User: The target is a lysozyme inhibitor LprI-like N-terminal domain-containing protein from Methylophilus.

Target sequence: MTFFKYLFVALLSLMSLSAFADTEIKPTQQPIDTWYEEKMAEETVSSTALMREITYQAQVKWEAEMNKVYKRLMQKLTKPQQNTLRNAQQQWLKFRNAEGKAILEIVSAQQGTIHPLSGTHRGMQLVRHRRLELISYEQEFEN

Starting minibinder, 64 residues: SNKTIEELAAELAVVVNESFMVTDDMTEDEVKEGAADMVESKEPGLSDDAKEELTDEVVRLVRS

This is the structural model for those sequences.
């Protein structure tokens, strides 16, 4: 069981790097990334169910960080800009919900417990990536 | 122990306010749409009727 955990984590880390191969900027290691890696490495984490729980906890932490950036950005905007960004955030949540359903249907067609874990990890990464997008919008005001 | 609709709605109302910065000048439709999307995100396994009931309670709390 621990071998598959390490293989899964290694493969997901490689997939995450591949997703950013087309950019000039690689994702900077954040405290939540360190926390996630340390939690996933604990010897007591020995089932895909436990790994999914930790991954969902990481997603919740990324949601809080995304919301902090969103609020900070909103405070710099005019009212019309705030309305536009709020709509964009609502559309992003709709996309996240639709993507989650699509991923679930794809993984439910597969056997084994590794596929639901991969789906959970992709959901966490969507939130992490949205935080990065909002940070990039905020940087436009600093230039 | 099981959470009531009211308890879950209270938690989600906080999340909705944090996620969208709900303001007094938002329409009821805008608030309801955001609440429904958040309920779908956080409770995808509830029945459609339960999701609608939860959404309505979240809107009531956000606008209270």
């Amino acid at each position: 069981m621990t071998f598959f955990k390490y293989l899964f984590v290694a493969l997901l880390s490689l997939m995450s790097l591949s997703a950013f191969a087309d950019t000039e900027i690689k994702p900077t290691q954040q405290p939540i990334d360190t926390w996630y890696e340390e939690k996933m490495a604990e010897e007591t984490v020995s089932s895909t169910a436990l790994m999914r729980e930790i991954t969902y906890q990481a997603q919740v932490k990324w949601e809080a960080e995304m919301n902090k950036v969103y609020k900070r950005l909103m405070q710099k905007l005019t009212k019309p800009q705030q309305n536009t960004l709020r709509n964009a955030q609502q559309q992003w949540l709709k996309f996240r919900n639709a993507e989650g359903k699509a991923i679930l249907e794809i993984v439910s067609a597969q056997q084994g417990t590794i596929h639901p874990l991969s789906g959970t990890h992709r959901g966490m990464q969507l939130v992490r990536h949205r935080r990065l997008e909002l940070i990039s919008y905020e940087q436009e005001f600093e230039n | 122990s099981n959470k009531t609709i009211e308890e879950l709605a209270a938690e989600l109302a906080v999340v909705v306010n944090e996620s969208f910065m709900v303001t007094d000048d938002m329409t009821e439709d805008e608030v309801k749409e955001g609440a429904a999307d958040m309920v779908e995100s956080k409770e995808p396994g509830l029945s459609d009727d339960a999701k609608e009931e939860l959404t309505d309670e979240v809107v009531r709390l956000v606008r209270s």

Where does the binder sit?

Expert: It lies across target helices, between E63 and K101. Every structure and binding effect here comes from prediction, with nothing measured.

Binder F20, at the end of helix 1, rests against target R86, Q89, Q90 and L93. In the following loop, binder M21 meets target K71 and M74. Binder helix 2 supplies salt bridges to target E63, K94 and K101. This design is the first baseline, and a mutant replaces it only by improving on it.

User: What does F20A do?

Expert: Predicted binding is weaker. Alanine removes the ring that covers target L93 and its neighbours, and the binder can no longer be placed reliably. The ring probably serves as an anchor.

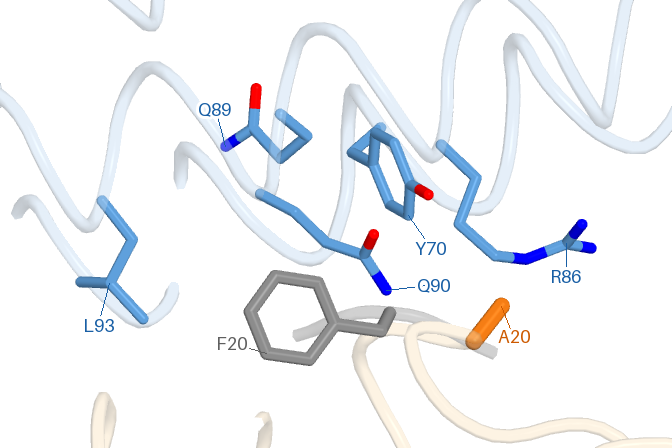
F20A beside target Y70, R86, Q89, Q90 and L93, with the old side chain gray, the new one orange and target residues blue. Each close-up shows one of several predicted models, with close polar atoms joined by dashes; the text goes by what most predictions agree on, which may be fewer bonds.

User: And M26W, in the loop?

Expert: The predicted effect is strongly negative. Binder M26 lies against target R86, while the mutant has no dependable placement. A rigid indole may fit less easily than flexible methionine, though there are no new contacts to confirm that.

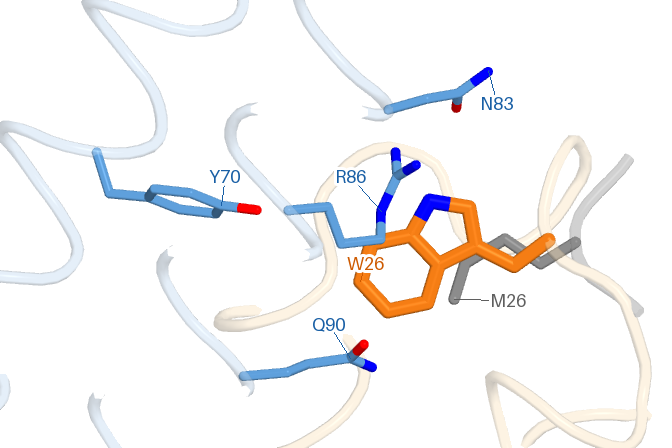
M26W laid onto the baseline pose, near target Y70, N83, R86 and Q90.

User: What about T27S, next door?

Expert: Predicted binding is about the same, so the baseline stays. Neither side chain keeps a contact with the target, so threonine's methyl group seems dispensable.

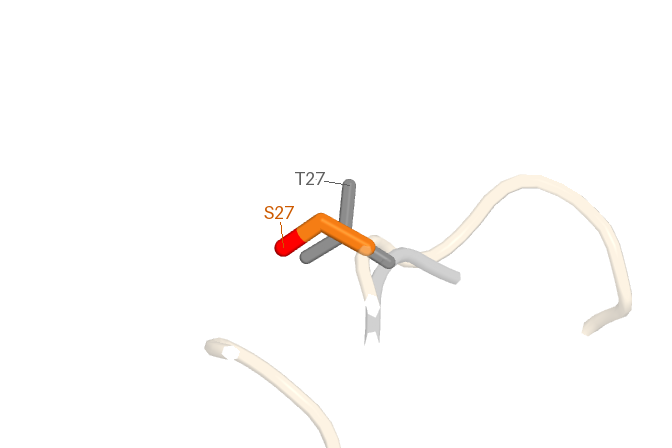
T27S, with no target residue near enough to draw.

User: How does F20S fare?

Expert: Predicted binding is much weaker. As with alanine, the binder's position becomes uncertain. A small, polar serine is presumably a poor substitute for a ring lying on target L93 and the carbon stretches of R86, Q89 and Q90.

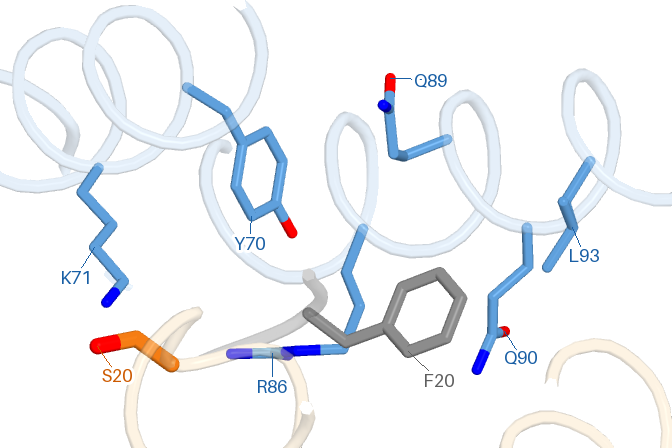
F20S laid onto the baseline pose, among target Y70, R86, Q89, Q90 and L93.

User: What if E33G and M38F come together in helix 2?

Expert: The pair has a large negative predicted effect. In the baseline, binder E33 forms a salt bridge with target K94 and binder M38 touches target L93; the mutant has no trustworthy pose. The lost charge, a helix-loosening glycine or the bulkier ring could each contribute.

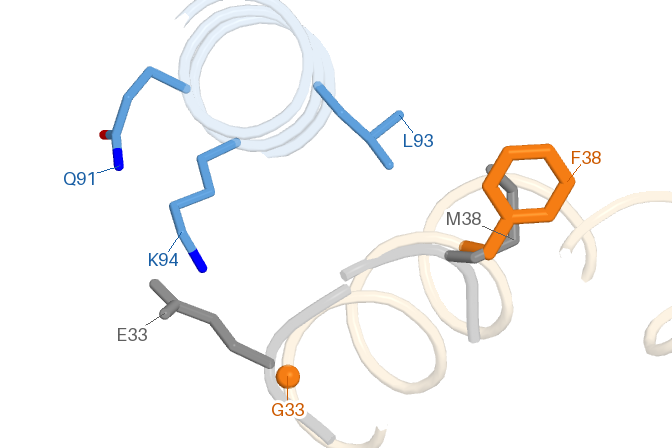
E33G and M38F near target Q91, L93 and K94.

User: And G34L, in the same helix?

Expert: Predicted binding is much stronger, and this mutant becomes the baseline. Glycine only grazes target Q90, whereas leucine settles against it. Leucine probably fills a gap, and it also favors a helix more than glycine does.

Binder helix 1 adjusts too. Its E18 gains a backbone hydrogen bond with target N67. Its F20 now leans on target N67 and Y70, giving up its packing against R86 and its backbone hydrogen bonds with Y70 and R86.

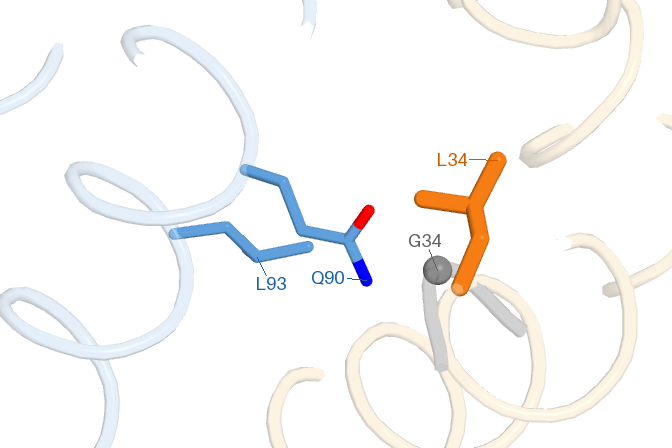
G34L beside target Q90 and L93.

User: With G34L in place, what do E6P and S19M do?

Expert: Together they weaken predicted binding. Binder S19 only brushes target N67 and Y70, while methionine reaches target L93, and binder F20 returns to its earlier contacts. Position 6 stays off the target, but proline may disturb helix 1. Neither swap can be singled out.

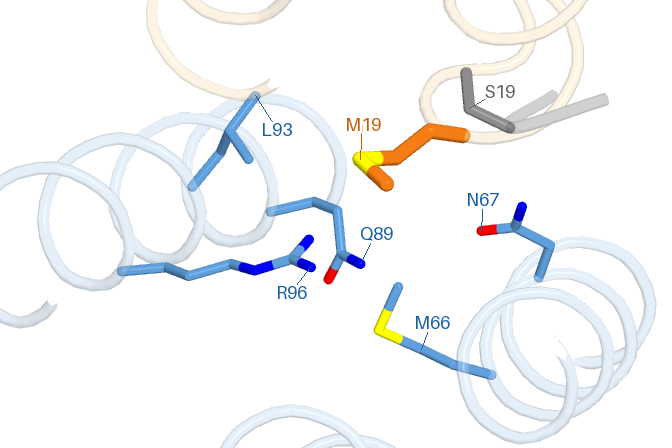
S19M near target M66, N67, Q89, L93 and R96.

User: How about S19M with T27S?

Expert: Here the predicted effect is strongly negative. Binder M19 again meets target L93, F20 reverts in the same way, and position 27 has no lasting contact. T27S is neutral in the starting design, which casts suspicion on S19M, but the contacts don't explain the size of the drop.

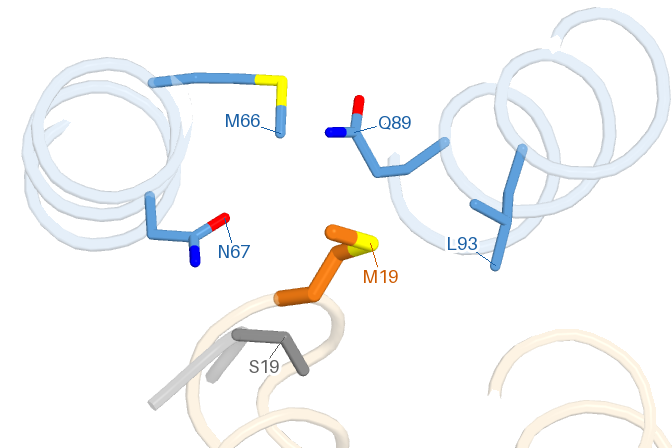
S19M beside target M66, N67, Q89 and L93.

User: And S19M with R63L?

Expert: Predicted binding is weaker. The pose shifts, binder M19 touches target M66 as well as L93, and F20 again reverts. Binder position 63, in helix 3, holds no target contact before or after. Reaching these hydrophobic residues is apparently not enough.

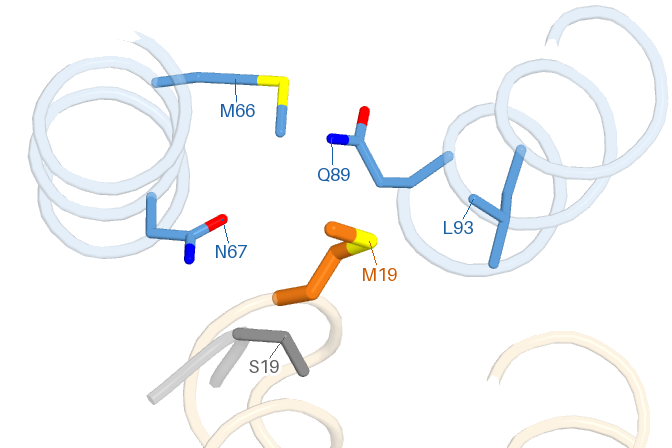
S19M with target M66, N67, Q89 and L93.

User: What about S19M with V15A?

Expert: The predicted effect is positive, and both swaps join G34L in the baseline. Where serine skims the surface, binder M19 now nestles against target E63, M66, W92 and L93, a largely hydrophobic pocket suited to a long, flexible side chain. Binder F20 reverts here too, so that change alone doesn't account for the earlier losses.

Position 15 makes no steady target contact, but it sits one helical turn from 19. The smaller alanine may give methionine room to seat fully. That is an inference, since neither swap appears alone.

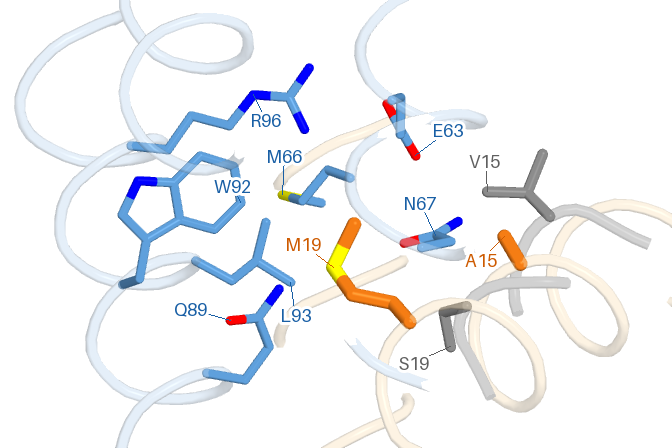
S19M and V15A, with target residues including E63, M66, W92 and L93.

User: What does K42R do on this baseline?

Expert: Predicted binding is essentially unchanged, and the swap is not kept. Either side chain on helix 2 forms a salt bridge with target E63. Arginine avoids lysine's close approach to the positive target R96, while binder M21 loses its contact with target K71.

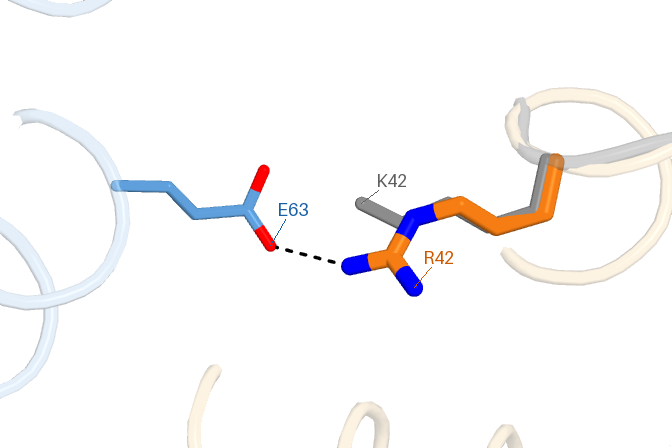
K42R beside target E63.

User: And M19R?

Expert: Predicted binding becomes far weaker, and the binder has no reliable placement. Arginine is long like methionine, but burying its charge among target M66, W92 and L93, with R96 nearby, is probably costly.

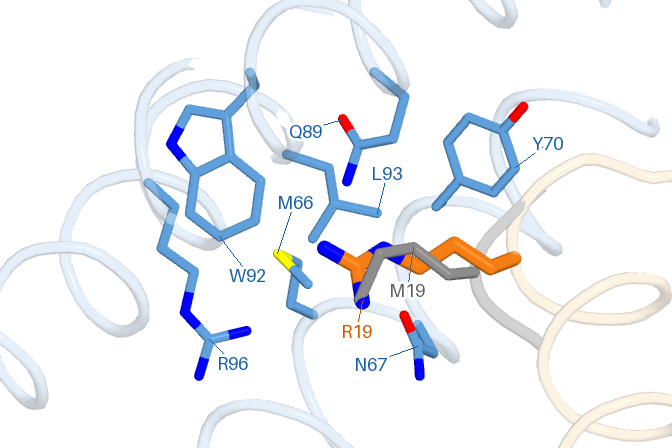
M19R near target M66, W92, L93 and R96.

User: How do M19N and S41L fare?

Expert: Their predicted effect is strongly negative. Binder N19 loses the pocket contacts and only grazes target N67, Y70 and Q89. Binder L41 keeps target L93 and adds N97, but binder D37 and E40 lose contacts with N97, and binder K42 loses its bridge to target E63. A vacated pocket and a crowded helix 2 are both plausible causes.

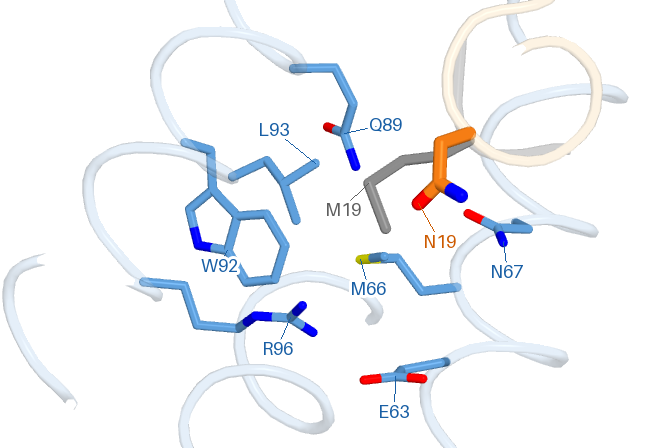
M19N among target E63, M66, N67, Q89, W92 and L93.

User: What about M19D with F20W?

Expert: Much weaker binding is predicted. Binder D19 leaves the pocket for a hydrogen bond with target N67 and a salt bridge with K71. Binder W20 retains most of phenylalanine's contacts but no longer packs against target R86. The new polar contacts seem not to repay the lost packing, though the blame cannot be divided between the swaps.

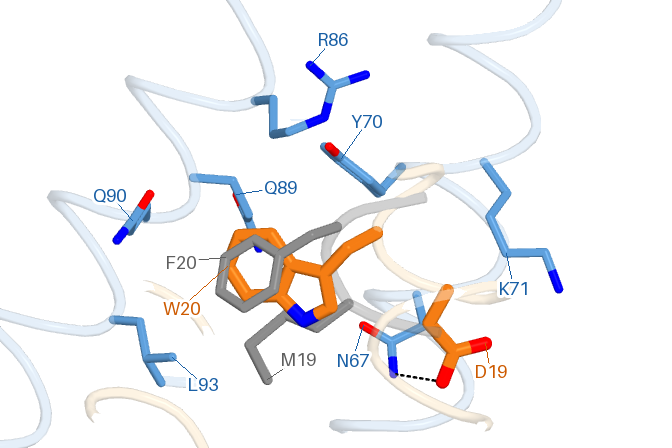
M19D and F20W near target N67, K71, R86, Q90 and L93.

User: And M26E?

Expert: The predicted effect is neutral, so methionine stays. Glutamate still lies along target R86 and adds a salt bridge to it. Surface charge pairs often gain little because water competes for both partners, which may apply here.

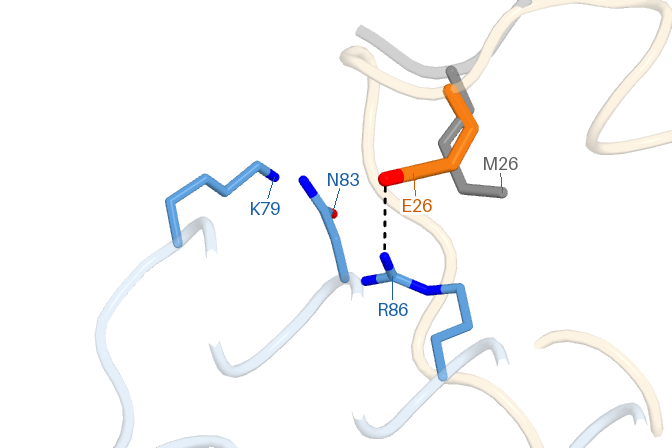
M26E beside target K79, N83 and R86.

User: What happens with E33H and D37W?

Expert: Predicted binding weakens sharply, and the pose becomes uncertain. In the baseline, binder E33 only brushes target Q90, but D37 has a hydrogen bond with Q90, a salt bridge with K94 and a backbone hydrogen bond with N97. Replacing that small acid with a bulky ring is the likelier cause, although the swaps are not separated.

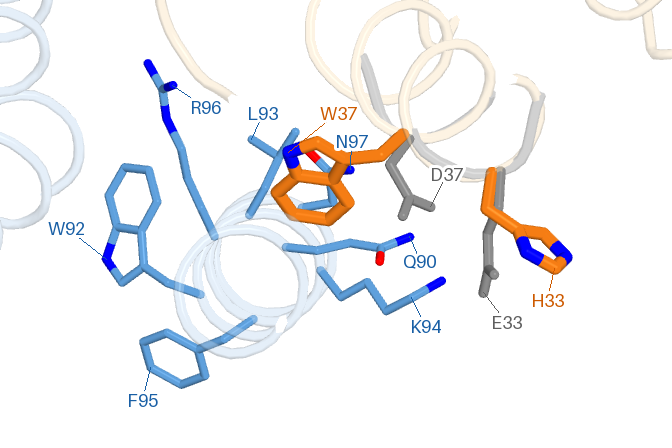
E33H and D37W laid onto the baseline pose, near target Q90, L93, K94 and N97.

User: And M26W with L34S?

Expert: The predicted effect is large and negative. Binder W26 still rests on target R86, while S34 trades leucine's packing against target Q90 for a hydrogen bond. Farther away, binder M19 loses target E63, M66 and W92. Both swaps may contribute, since M26W alone hurts the starting design and leucine at 34 helps it.

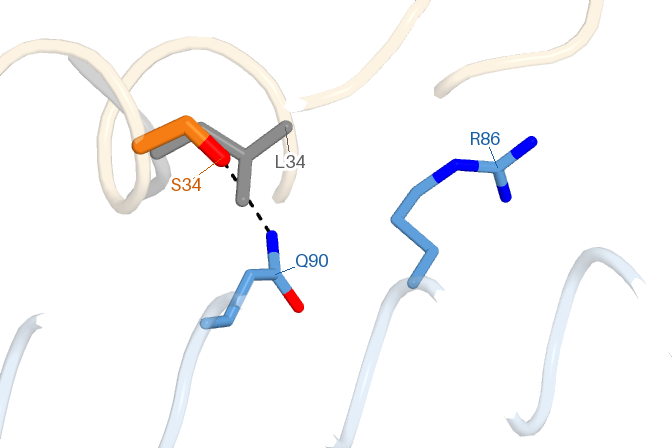
L34S beside target R86 and Q90.

User: Which design comes out best overall?

Expert: The one carrying V15A, S19M and G34L. Its predicted binding is much stronger than the starting design's, and its interface is modelled with confidence.

Final sequence: SNKTIEELAAELAVAVNEMFMVTDDMTEDEVKELAADMVESKEPGLSDDAKEELTDEVVRLVRS

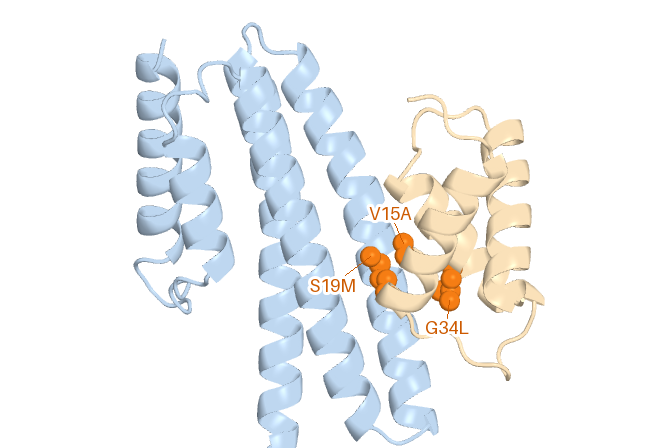
The whole final complex, with the target pale blue, the binder pale orange and the V15A, S19M and G34L side chains as orange spheres.

User: So what does this target want from a binder?

Expert: The predictions favor a hydrophobic centre. That means phenylalanine at binder 20 over target R86, Q89, Q90 and L93, and leucine at 34 against target Q90, the clearest single gain. They also favor methionine at 19 reaching target M66 and W92, but among these mutants only alongside alanine at 15.

Around that centre, the favored design keeps binder M21 against target Y70, K71 and M74. Binder acids E18, D25, D37 and E40 face target K71, K79, K94 and K101, respectively. Binder 42 can be lysine or arginine opposite target E63, and 26 can be methionine or glutamate along target R86.

The predictions argue against small residues at 20, arginine at 19 and tryptophan at 26. With less certainty, because the swaps come in pairs, they also disfavor short polar residues at 19 or 34 and added bulk at 37, 38 or 41. Mutants that trade central packing for new hydrogen bonds or salt bridges have weaker predicted binding.